# An antibody Fv against a TIGR00725 family protein

## The target and its site

The target is a TIGR00725 family protein from Pseudomonadota, and the sequence below may be only one domain of it. The binder is an antibody Fv, a paired heavy-chain and light-chain variable region. Every structure and every ranking on this page comes from computation, and no experiment has yet checked any of them.

Target sequence: MRTPVAVIGTRTPTPAQEQAAEQTGLLLARHGLTVLCGGRAGVMEAVCRGVAHGGGLSIGLLPDTEPEAANPYVTVPLATGIGVARNALIARAAHSLIAIGGGYGTLSEIAFALQFGRPVFLLEGAPAVDGATRCANPDEALEQVAHTVLRLPVSAAT

Starting design: VH: QVQLQESGGGLVQPRGSLKLSCAASGFTFSNYFMNWVRQAPGKGLEWVARITTKRYKYATYYADSVRDRFTISRDDSQSMLYLQMNNLKTEDTGIYYCVREYGGYYDDYWGQGTTLTVSS VL: DIQLTQSPSSLAVSAGEKVTMNCKSSQNLLSLLQNKNFLAWYRQKPGQSPKLLIYWASTRYSGVPDRFTGSGSGTDFTLTISSVQAEDLAVYYCKQDYYDVTFGGGTKLEIK

Predicted complex (target, then binder):
Amino acid sequence: MRTPVAVIGTRTPTPAQEQAAEQTGLLLARHGLTVLCGGRAGVMEAVCRGVAHGGGLSIGLLPDTEPEAANPYVTVPLATGIGVARNALIARAAHSLIAIGGGYGTLSEIAFALQFGRPVFLLEGAPAVDGATRCANPDEALEQVAHTVLRLPVSAAT
Amino acid sequence: QVQLQESGGGLVQPRGSLKLSCAASGFTFSNYFMNWVRQAPGKGLEWVARITTKRYKYATYYADSVRDRFTISRDDSQSMLYLQMNNLKTEDTGIYYCVREYGGYYDDYWGQGTTLTVSS
Amino acid sequence: DIQLTQSPSSLAVSAGEKVTMNCKSSQNLLSLLQNKNFLAWYRQKPGQSPKLLIYWASTRYSGVPDRFTGSGSGTDFTLTISSVQAEDLAVYYCKQDYYDVTFGGGTKLEIK
Repeated sequence: MRTPVAVIGTRTPTPAQEQAAEQTGLLLARHGLTVLCGGRAGVMEAVCRGVAHGGGLSIGLLPDTEPEAANPYVTVPLATGIGVARNALIARAAHSLIAIGGGYGTLSEIAFALQFGRPVFLLEGAPAVDGATRCANPDEALEQVAHTVLRLPVSAAT
Repeated sequence: QVQLQESGGGLVQPRGSLKLSCAASGFTFSNYFMNWVRQAPGKGLEWVARITTKRYKYATYYADSVRDRFTISRDDSQSMLYLQMNNLKTEDTGIYYCVREYGGYYDDYWGQGTTLTVSS
Repeated sequence: DIQLTQSPSSLAVSAGEKVTMNCKSSQNLLSLLQNKNFLAWYRQKPGQSPKLLIYWASTRYSGVPDRFTGSGSGTDFTLTISSVQAEDLAVYYCKQDYYDVTFGGGTKLEIK
């Protein structure tokens, strides 16, 4: 699949959130999926570090005017200069999204994703939103993403 | 033709330090992820560390048992892999193998290993 | 951590016999997207470093004899040696690298 999977989340992860982000990036890379993120700190940096360990591709879609604002692990830094509006572009550009922790910024990206009909999977304290699926760990989130890519039934709470 | 030769093993006291080296030849070293794997005497295999390539900014990854004590590094111009081991423990005793990884899928070449003994 | 449990821990057979050994994973190693299991088998002869036999659960590495067959998917994997030879005296390890890297405890094969 050429369309990326977005990973979004907190800029200030707990150790558990940071580990989950790194594991998620590694798993996505090993499964041949391109990762899209905001390219900055916290969850964004941890996921890019995991992607690098898995030999994959991460795209950082930056709010900044200069690509040098990217965290050191981003493979492809893309400066937009549009500030917070960049969050809607992440949600639009992704096939599906994984959210790891986070506050209002993450909540806004979840909302855009759901509005655009993108599946959203929640890890490690990401804000609960009707229509998003909570996963227990990165392996479960990756399995859900794989089901949406293969057009298999997505797990529902029933 | 592919050759991996480890060196630098020996006897070290607890809390000591040692640096292992691995000389690579017969392939384009800079294109491959590299690993260290160890084997305690009479025991099984334990993965220790991985280092990626220049494309991935030489990102590194460590087993929890060695995190913050060991540092993996490479010199692509000399085709060398290194493992700096600090604050050594008796549990670190074993044979250390230099291992080539293809794309994160399989470890197809292993060196002969170098022996580290951590003992009072 | 993904744990791999190998069984039996050791076995002894006569040359020419069929041998089966197992590796069980604490979690699913199958990538649905790639239709591949992230499991490999290695042989370590006495005094030697490990050698790759099988990767992706069932793909024979180049130069590995046809008597070695890997099978299984998900959490249960099997290495089969169809007609054991004297040179097959070794310890056999399974390895997973689904997202971390762990090895099984090994199965020691002896030839009577």

Residues are numbered sequentially along each chain, so the numbers do not follow an antibody numbering scheme.

The site combines three kinds of surface. One is a helix running from Q23 to H31, which ends in the positively charged R30 and in H31. The second is a set of oily residues: L33, A146, V149 and L150, with the acidic D139 nearby. The third is made of A52, H53, the small G55 and G56, and a loop around Y73. In the starting model the light chain covers the first two, while the heavy chain covers the third and also reaches R30.

## Light-chain CDR-L1 over the helices

The first candidate carries one substitution, light-chain L32->F. It ranks level with the starting design, which stays the incumbent. L32 sits at the edge of the interface, with only marginal contact to the target's A146, H147 and L150. F32 rests against the target's E143 instead. Elsewhere, light-chain Y98 gains a hydrogen bond to D139, while light-chain Y99 loses its contact with L26. The likely reason for the tie is that an edge position has little to win or lose from a larger oily side chain.

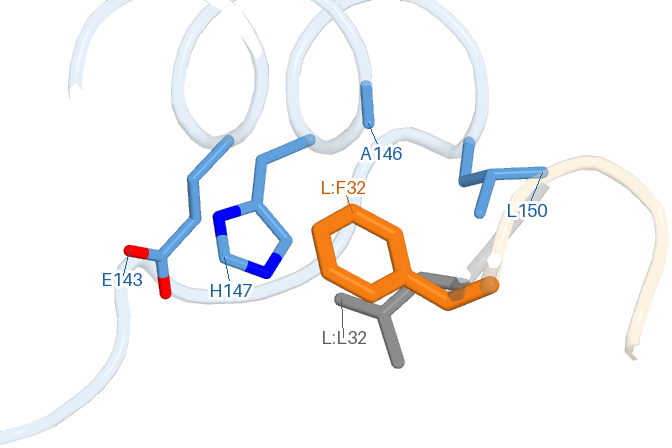
Light-chain L32->F, with the old side chain in gray, the new one in orange and the target's E143, A146, H147 and L150 in blue. These views use one predicted model apiece and draw its polar contacts as dashes; the text counts only contacts that most of the models share.

The next candidate returns to L32 and makes light-chain F38->D. It ranks far lower than the incumbent, which does not change. F38 lays its aromatic ring against the target's R30. An acid beside an arginine looks attractive on charge alone, but the model finds no placement for D38 that it trusts, so there are no new contacts to read. A plausible inference is that the lost aromatic surface matters more here than an opposite charge.

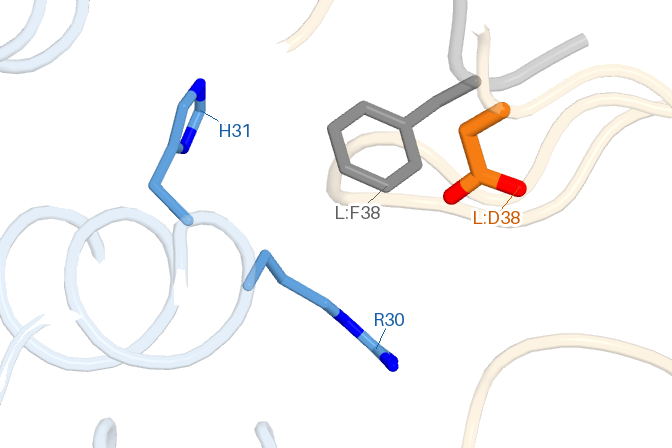
Light-chain F38->D beside the target's R30 and H31.

## Heavy-chain CDR-H2 and the glycine loop

This candidate pairs heavy-chain Y56->E with light-chain S31->A. By the model it is less likely to bind than the incumbent, and neither substitution is kept. Y56 covers the target's A52, G55 and G56, and its side chain hydrogen-bonds to the backbone of G55. E56 keeps only the contact with A52. On the light chain, S31 both touches the target's H31 and hydrogen-bonds to it, whereas A31 can only touch it. The drop probably reflects the lost hydrogen bonds, though the pair does not show which loss counts for more.

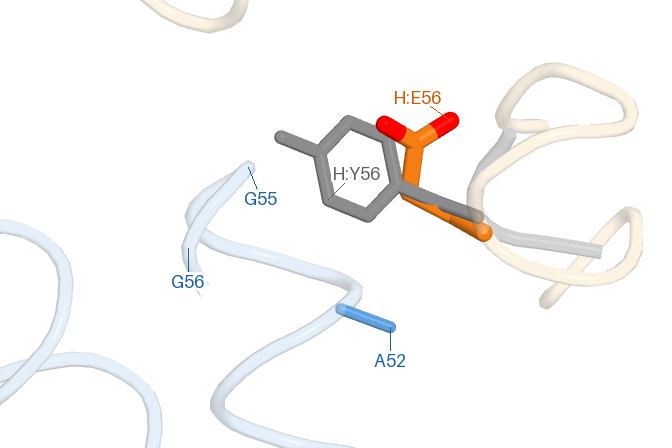
Heavy-chain Y56->E near the target's A52, G55 and G56.

Heavy-chain K57->L and light-chain Y99->F come together in the following candidate. The pair ranks far worse, and the starting design remains the incumbent. K57 has only light contact with the target's P72 and V74, while Y99 sits against L26, L27 and D139. Neither new side chain settles into a pose the model trusts. The contacts therefore give no explanation, and the blame cannot be assigned to one chain.

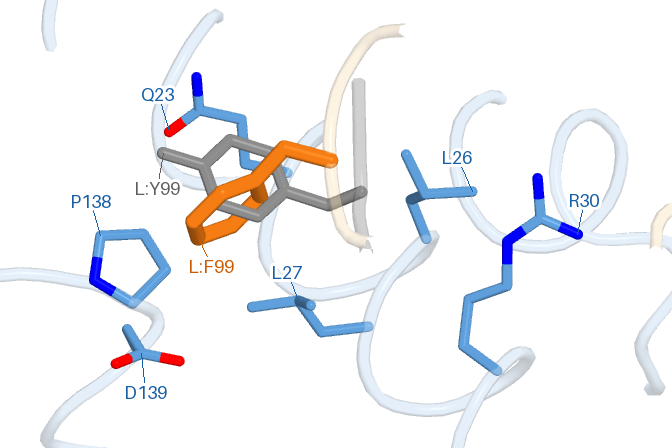
Light-chain Y99->F near the target's Q23, L26, L27, R30, P138 and D139.

## Around the target's R30 and H31

Light-chain Q34->L is tested alone. The candidate ranks higher and becomes the new incumbent, so L34 is carried forward. Q34 hydrogen-bonds to the backbone of the target's R30 and lies against H31. L34 gives up the hydrogen bond and keeps the contact with H31. Heavy-chain A59 also picks up contacts with the target's A52 and H53, and light-chain D97 now lies against R30. One inference is that an oily side chain suits this spot better than a polar one that must be partly stripped of water.

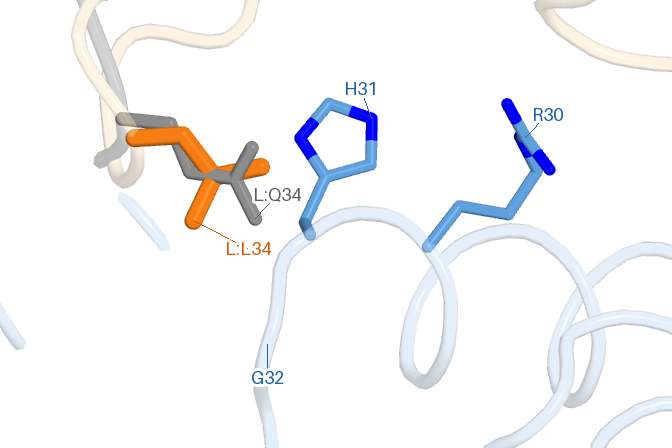
Light-chain Q34->L beside the target's R30, H31 and G32.

On top of L34, the next candidate combines heavy-chain Y56->N with light-chain D97->Q. It ranks better again and takes over as the incumbent, with both substitutions kept. N56 is smaller than Y56 but still touches the target's A52 and G55, and its side chain now hydrogen-bonds to the backbone of G56 rather than G55. Q97 loses the salt bridge that D97 makes with R30, yet its own backbone still hydrogen-bonds to that arginine. Heavy-chain Y105 adds a side-chain hydrogen bond to the backbone of R30. Losing a salt bridge would normally count against a design, so the contacts only partly explain the gain, and the two substitutions cannot be credited separately.

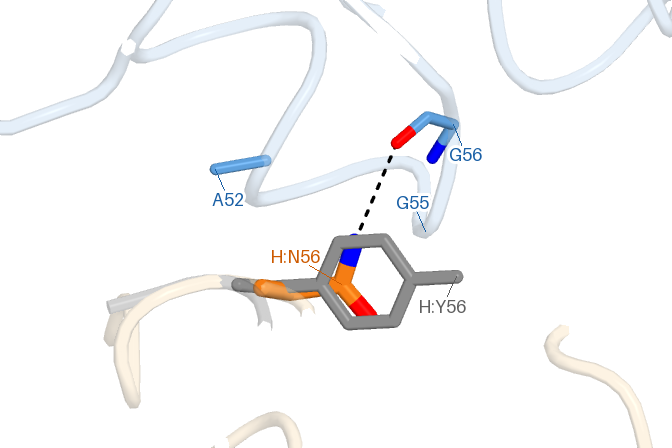
Heavy-chain Y56->N near the target's A52, G55 and G56.

## The oily patch under light-chain L33

Light-chain L33->F and light-chain Y99->R make up the next candidate. It ranks about level with the incumbent, which is retained. L33 is surrounded by the target's L33, A146, V149 and L150. F33 stays in the same oily patch, trading V149 for H31, L142 and V145. R99 keeps L26, loses L27 and forms a salt bridge with D139. Around them, light-chain Y98 gives up two hydrogen bonds, to R30 and D139, and gains one to H31. The simplest reading is that gains and losses roughly cancel.

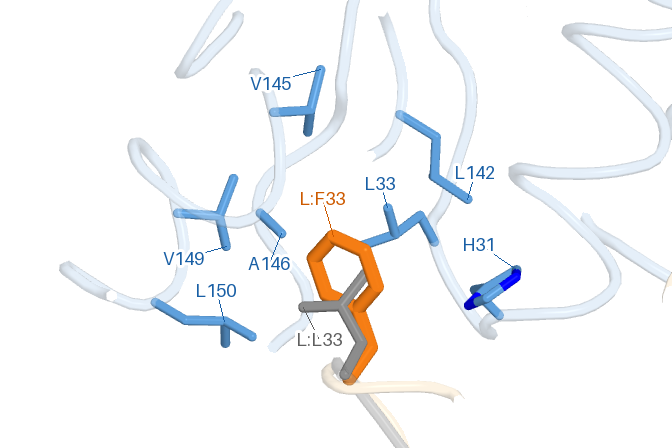
Light-chain L33->F among the target's H31, L33, L142, V145, A146, V149 and L150.

The same light-chain position changes again in a candidate with heavy-chain F33->Y and light-chain L33->Y. This one ranks far lower, and the incumbent keeps its place. Heavy-chain Y33 still touches the target's G55 and adds hydrogen bonds to the backbone of A52 and G55. Light-chain Y33 loses A146 and L150, though it gains H31 and a hydrogen bond to the backbone of M1. Heavy-chain N56 loses both its contact with G55 and its hydrogen bond to G56. New hydrogen bonds evidently do not rescue the pair. The polar hydroxyl on light-chain Y33 may fit poorly in an oily patch, but heavy-chain Y33 could share the blame.

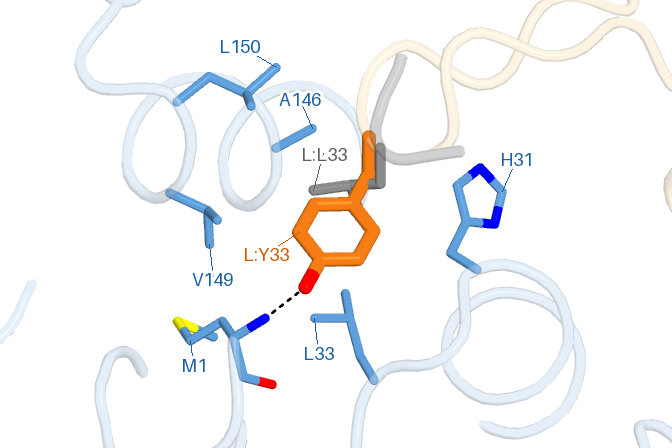
Light-chain L33->Y near the target's M1, H31, L33, A146, V149 and L150.

## Light-chain S31 and F38, with the heavy-chain CDR-H3

Light-chain S31->N stands alone in this candidate. It ranks far worse than the incumbent, so S31 stays. S31 is a small side chain that touches the target's H31 and hydrogen-bonds to it. N31 is also polar, but the model cannot place it with confidence. Since polarity is retained, the extra size is a reasonable suspect.

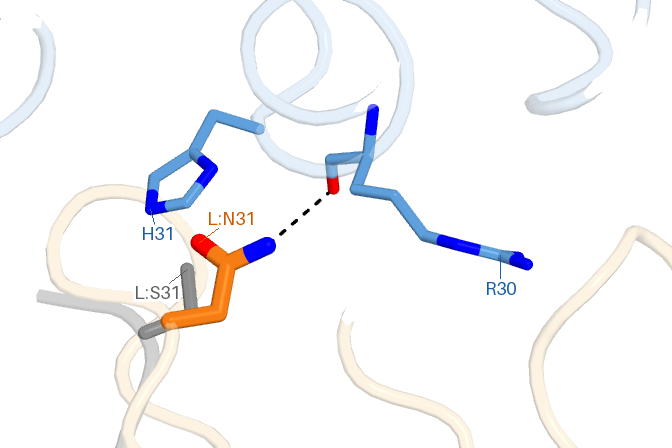
Light-chain S31->N beside the target's R30 and H31.

Next come heavy-chain G104->L and light-chain F38->W in one candidate. It ranks lower, and both are dropped. L104 keeps the backbone hydrogen bond to the target's R30 and adds contact with G55. W38 still covers R30 but loses H31, which F38 reaches in the incumbent. Light-chain L34 also loses H31, and heavy-chain Y105 loses its hydrogen bond to the backbone of R30. Two larger side chains may disturb the surrounding fit, though which one does so is unresolved.

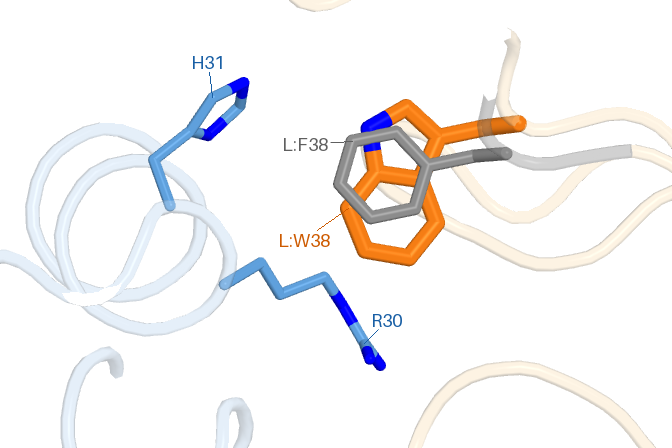
Light-chain F38->W beside the target's R30 and H31.

Light-chain F38->T then gets a candidate to itself. By the model it is much less likely to bind, and F38 remains in the incumbent. F38 lies against both R30 and H31 of the target. T38 is small and has no aromatic ring, and its modelled position is not reliable. The result fits the idea that this spot needs broad aromatic cover.

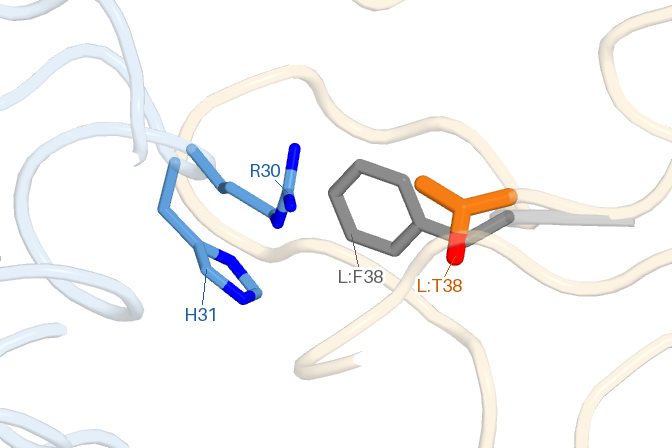
Light-chain F38->T, laid onto the earlier design's pose, beside the target's R30 and H31.

## Heavy-chain CDR-H2 from R50 to A59

This candidate joins heavy-chain R55->Y to light-chain S31->R. It ranks far below the incumbent, which carries on unchanged. R55 hydrogen-bonds to the backbone of the target's G55, and S31 holds H31 as before. Neither replacement has a dependable pose. A large, positively charged R31 near the target's R30 is a likely problem, but the effect of Y55 stays hidden behind it.

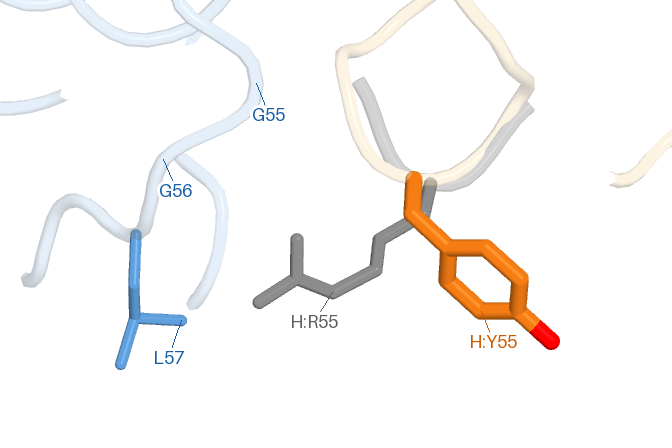
Heavy-chain R55->Y, laid onto the earlier design's pose, near the target's G55, G56 and L57.

Heavy-chain R50->T follows as a single substitution. The candidate ranks far worse, and R50 is kept. R50 sits close to the target's R30, a pairing of like charges that looks unfavorable, but it also hydrogen-bonds to the backbone of H53. T50 makes no lasting contact with the target. The shorter side chain probably cannot replace what the long arginine reaches.

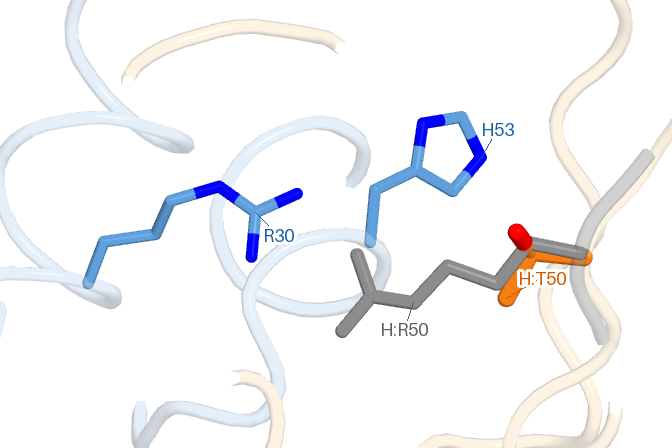
Heavy-chain R50->T near the target's R30 and H53.

At the far end of the loop, heavy-chain A59->Q is tried alone. It ranks lower than the incumbent, and A59 stays. A59 makes one small contact, with the target's A52. Q59 touches R49, A52 and H53, and heavy-chain R50 gains a hydrogen bond to H53. More contact comes with a worse rank, so the contacts do not explain this result. The added bulk and polarity may carry a cost they do not show.

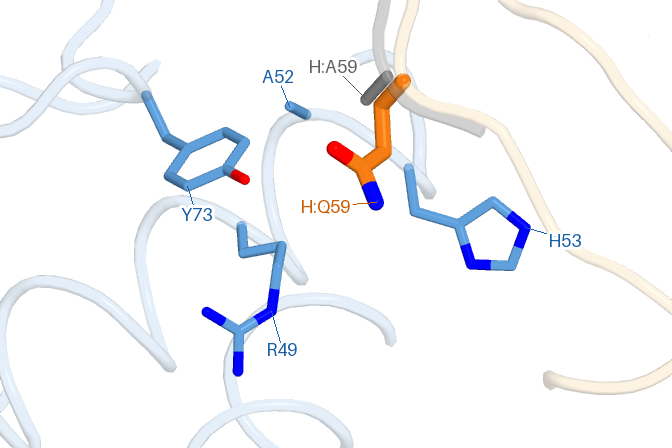
Heavy-chain A59->Q near the target's R49, A52, H53 and Y73.

Heavy-chain K57->L now returns without a partner. It ranks worse, and K57 stays in the incumbent. K57 only grazes the target's P72, Y73 and V74, while L57 sits more firmly against Y73. Across the interface, light-chain F38 loses its contact with H31. That loss may contribute, since the local change looks favorable. The drop is smaller than when L57 came with light-chain Y99->F, but the incumbent has changed since then, so this only hints that F99 did harm.

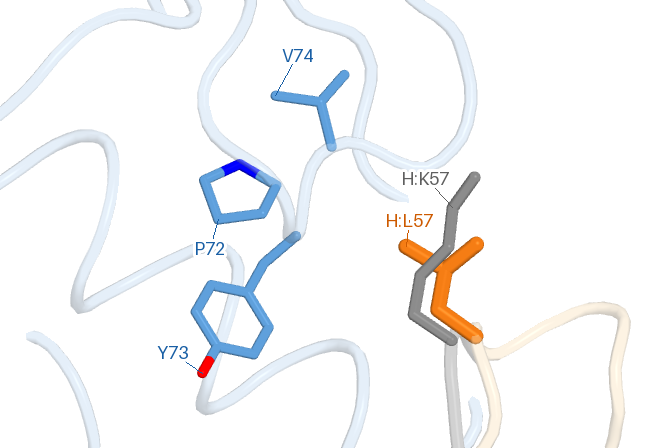
Heavy-chain K57->L near the target's P72, Y73 and V74.

## The outer edge of the interface

The next candidate brings heavy-chain R55->F and light-chain L30->F together. It ranks higher and becomes the incumbent, with both substitutions carried forward. R55 gives up its hydrogen bond to the backbone of the target's G55, and F55 rests instead on L57 and T75. Position 30 of the light chain has no lasting contact with the target before or after. Heavy-chain A59 gains Y73 and light-chain L32 gains L150, while light-chain Y98 loses its backbone hydrogen bond to R30. An uncharged aromatic ring plausibly suits the oily L57, but F30 cannot be ruled out as a contributor.

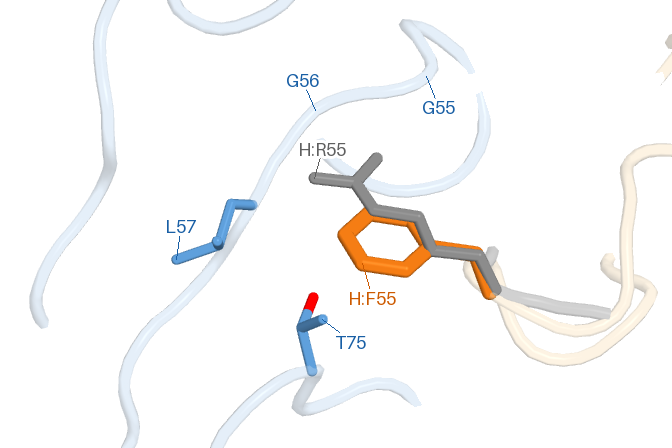
Heavy-chain R55->F near the target's G55, G56, L57 and T75.

Light-chain L32->V and light-chain Y61->F form another candidate. It ranks much the same as the incumbent, which is not replaced. V32 keeps the contact that L32 has with the target's L150, and position 61 lacks steady contact with either side chain. One oily residue replaces another at the edge, so little change is unsurprising.

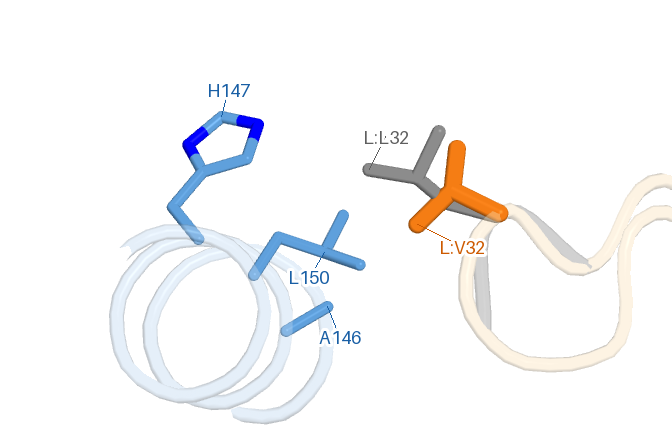
Light-chain L32->V near the target's A146, H147 and L150.

## The best design

The best design overall is the candidate that adds heavy-chain F55 and light-chain F30 to the earlier gains. It differs from the start by light-chain L30->F, Q34->L and D97->Q, and by heavy-chain R55->F and Y56->N. It ranks far better than the start, and the model is confident in its predicted interface.

Final design: VH: QVQLQESGGGLVQPRGSLKLSCAASGFTFSNYFMNWVRQAPGKGLEWVARITTKFNKYATYYADSVRDRFTISRDDSQSMLYLQMNNLKTEDTGIYYCVREYGGYYDDYWGQGTTLTVSS VL: DIQLTQSPSSLAVSAGEKVTMNCKSSQNLFSLLLNKNFLAWYRQKPGQSPKLLIYWASTRYSGVPDRFTGSGSGTDFTLTISSVQAEDLAVYYCKQQYYDVTFGGGTKLEIK

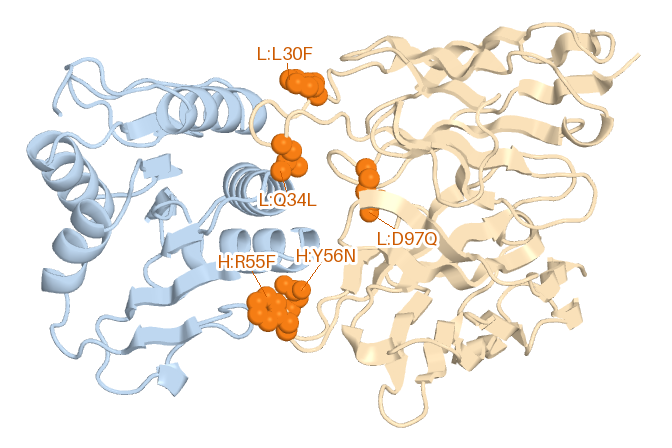
The whole final complex, with the target in pale blue, the binder in pale orange and the side chains that differ from the start as orange spheres.

## What this target wants from a binder

Around the target's R30 and H31, the predictions favor a phenylalanine at light-chain 38. Acidic and small polar replacements each rank far lower on their own, and tryptophan is worse in a pair. Light-chain 31 favors a small serine that can hydrogen-bond to H31: asparagine fails alone, while alanine and arginine do poorly in pairs. Light-chain 34 favors leucine over glutamine, the one gain here that a single substitution isolates.

Over the oily patch, light-chain 33 should stay hydrophobic. Phenylalanine holds level in a pair, while tyrosine appears in a pair that falls far. Light-chain 32 tolerates different oily side chains. At light-chain 99 the evidence is mixed, because both replacements came with partners.

On the heavy chain, the predictions favor keeping the long arginine at 50, lysine at 57 and the small alanine at 59. Asparagine at 56 and phenylalanine at 55 both belong to improved designs, but each arrived with a light-chain substitution, so their own shares are unknown. The broader caution is to avoid judging a change by contact count or charge pairing alone: here, added contacts can accompany a lower rank, and a lost salt bridge can accompany a higher one.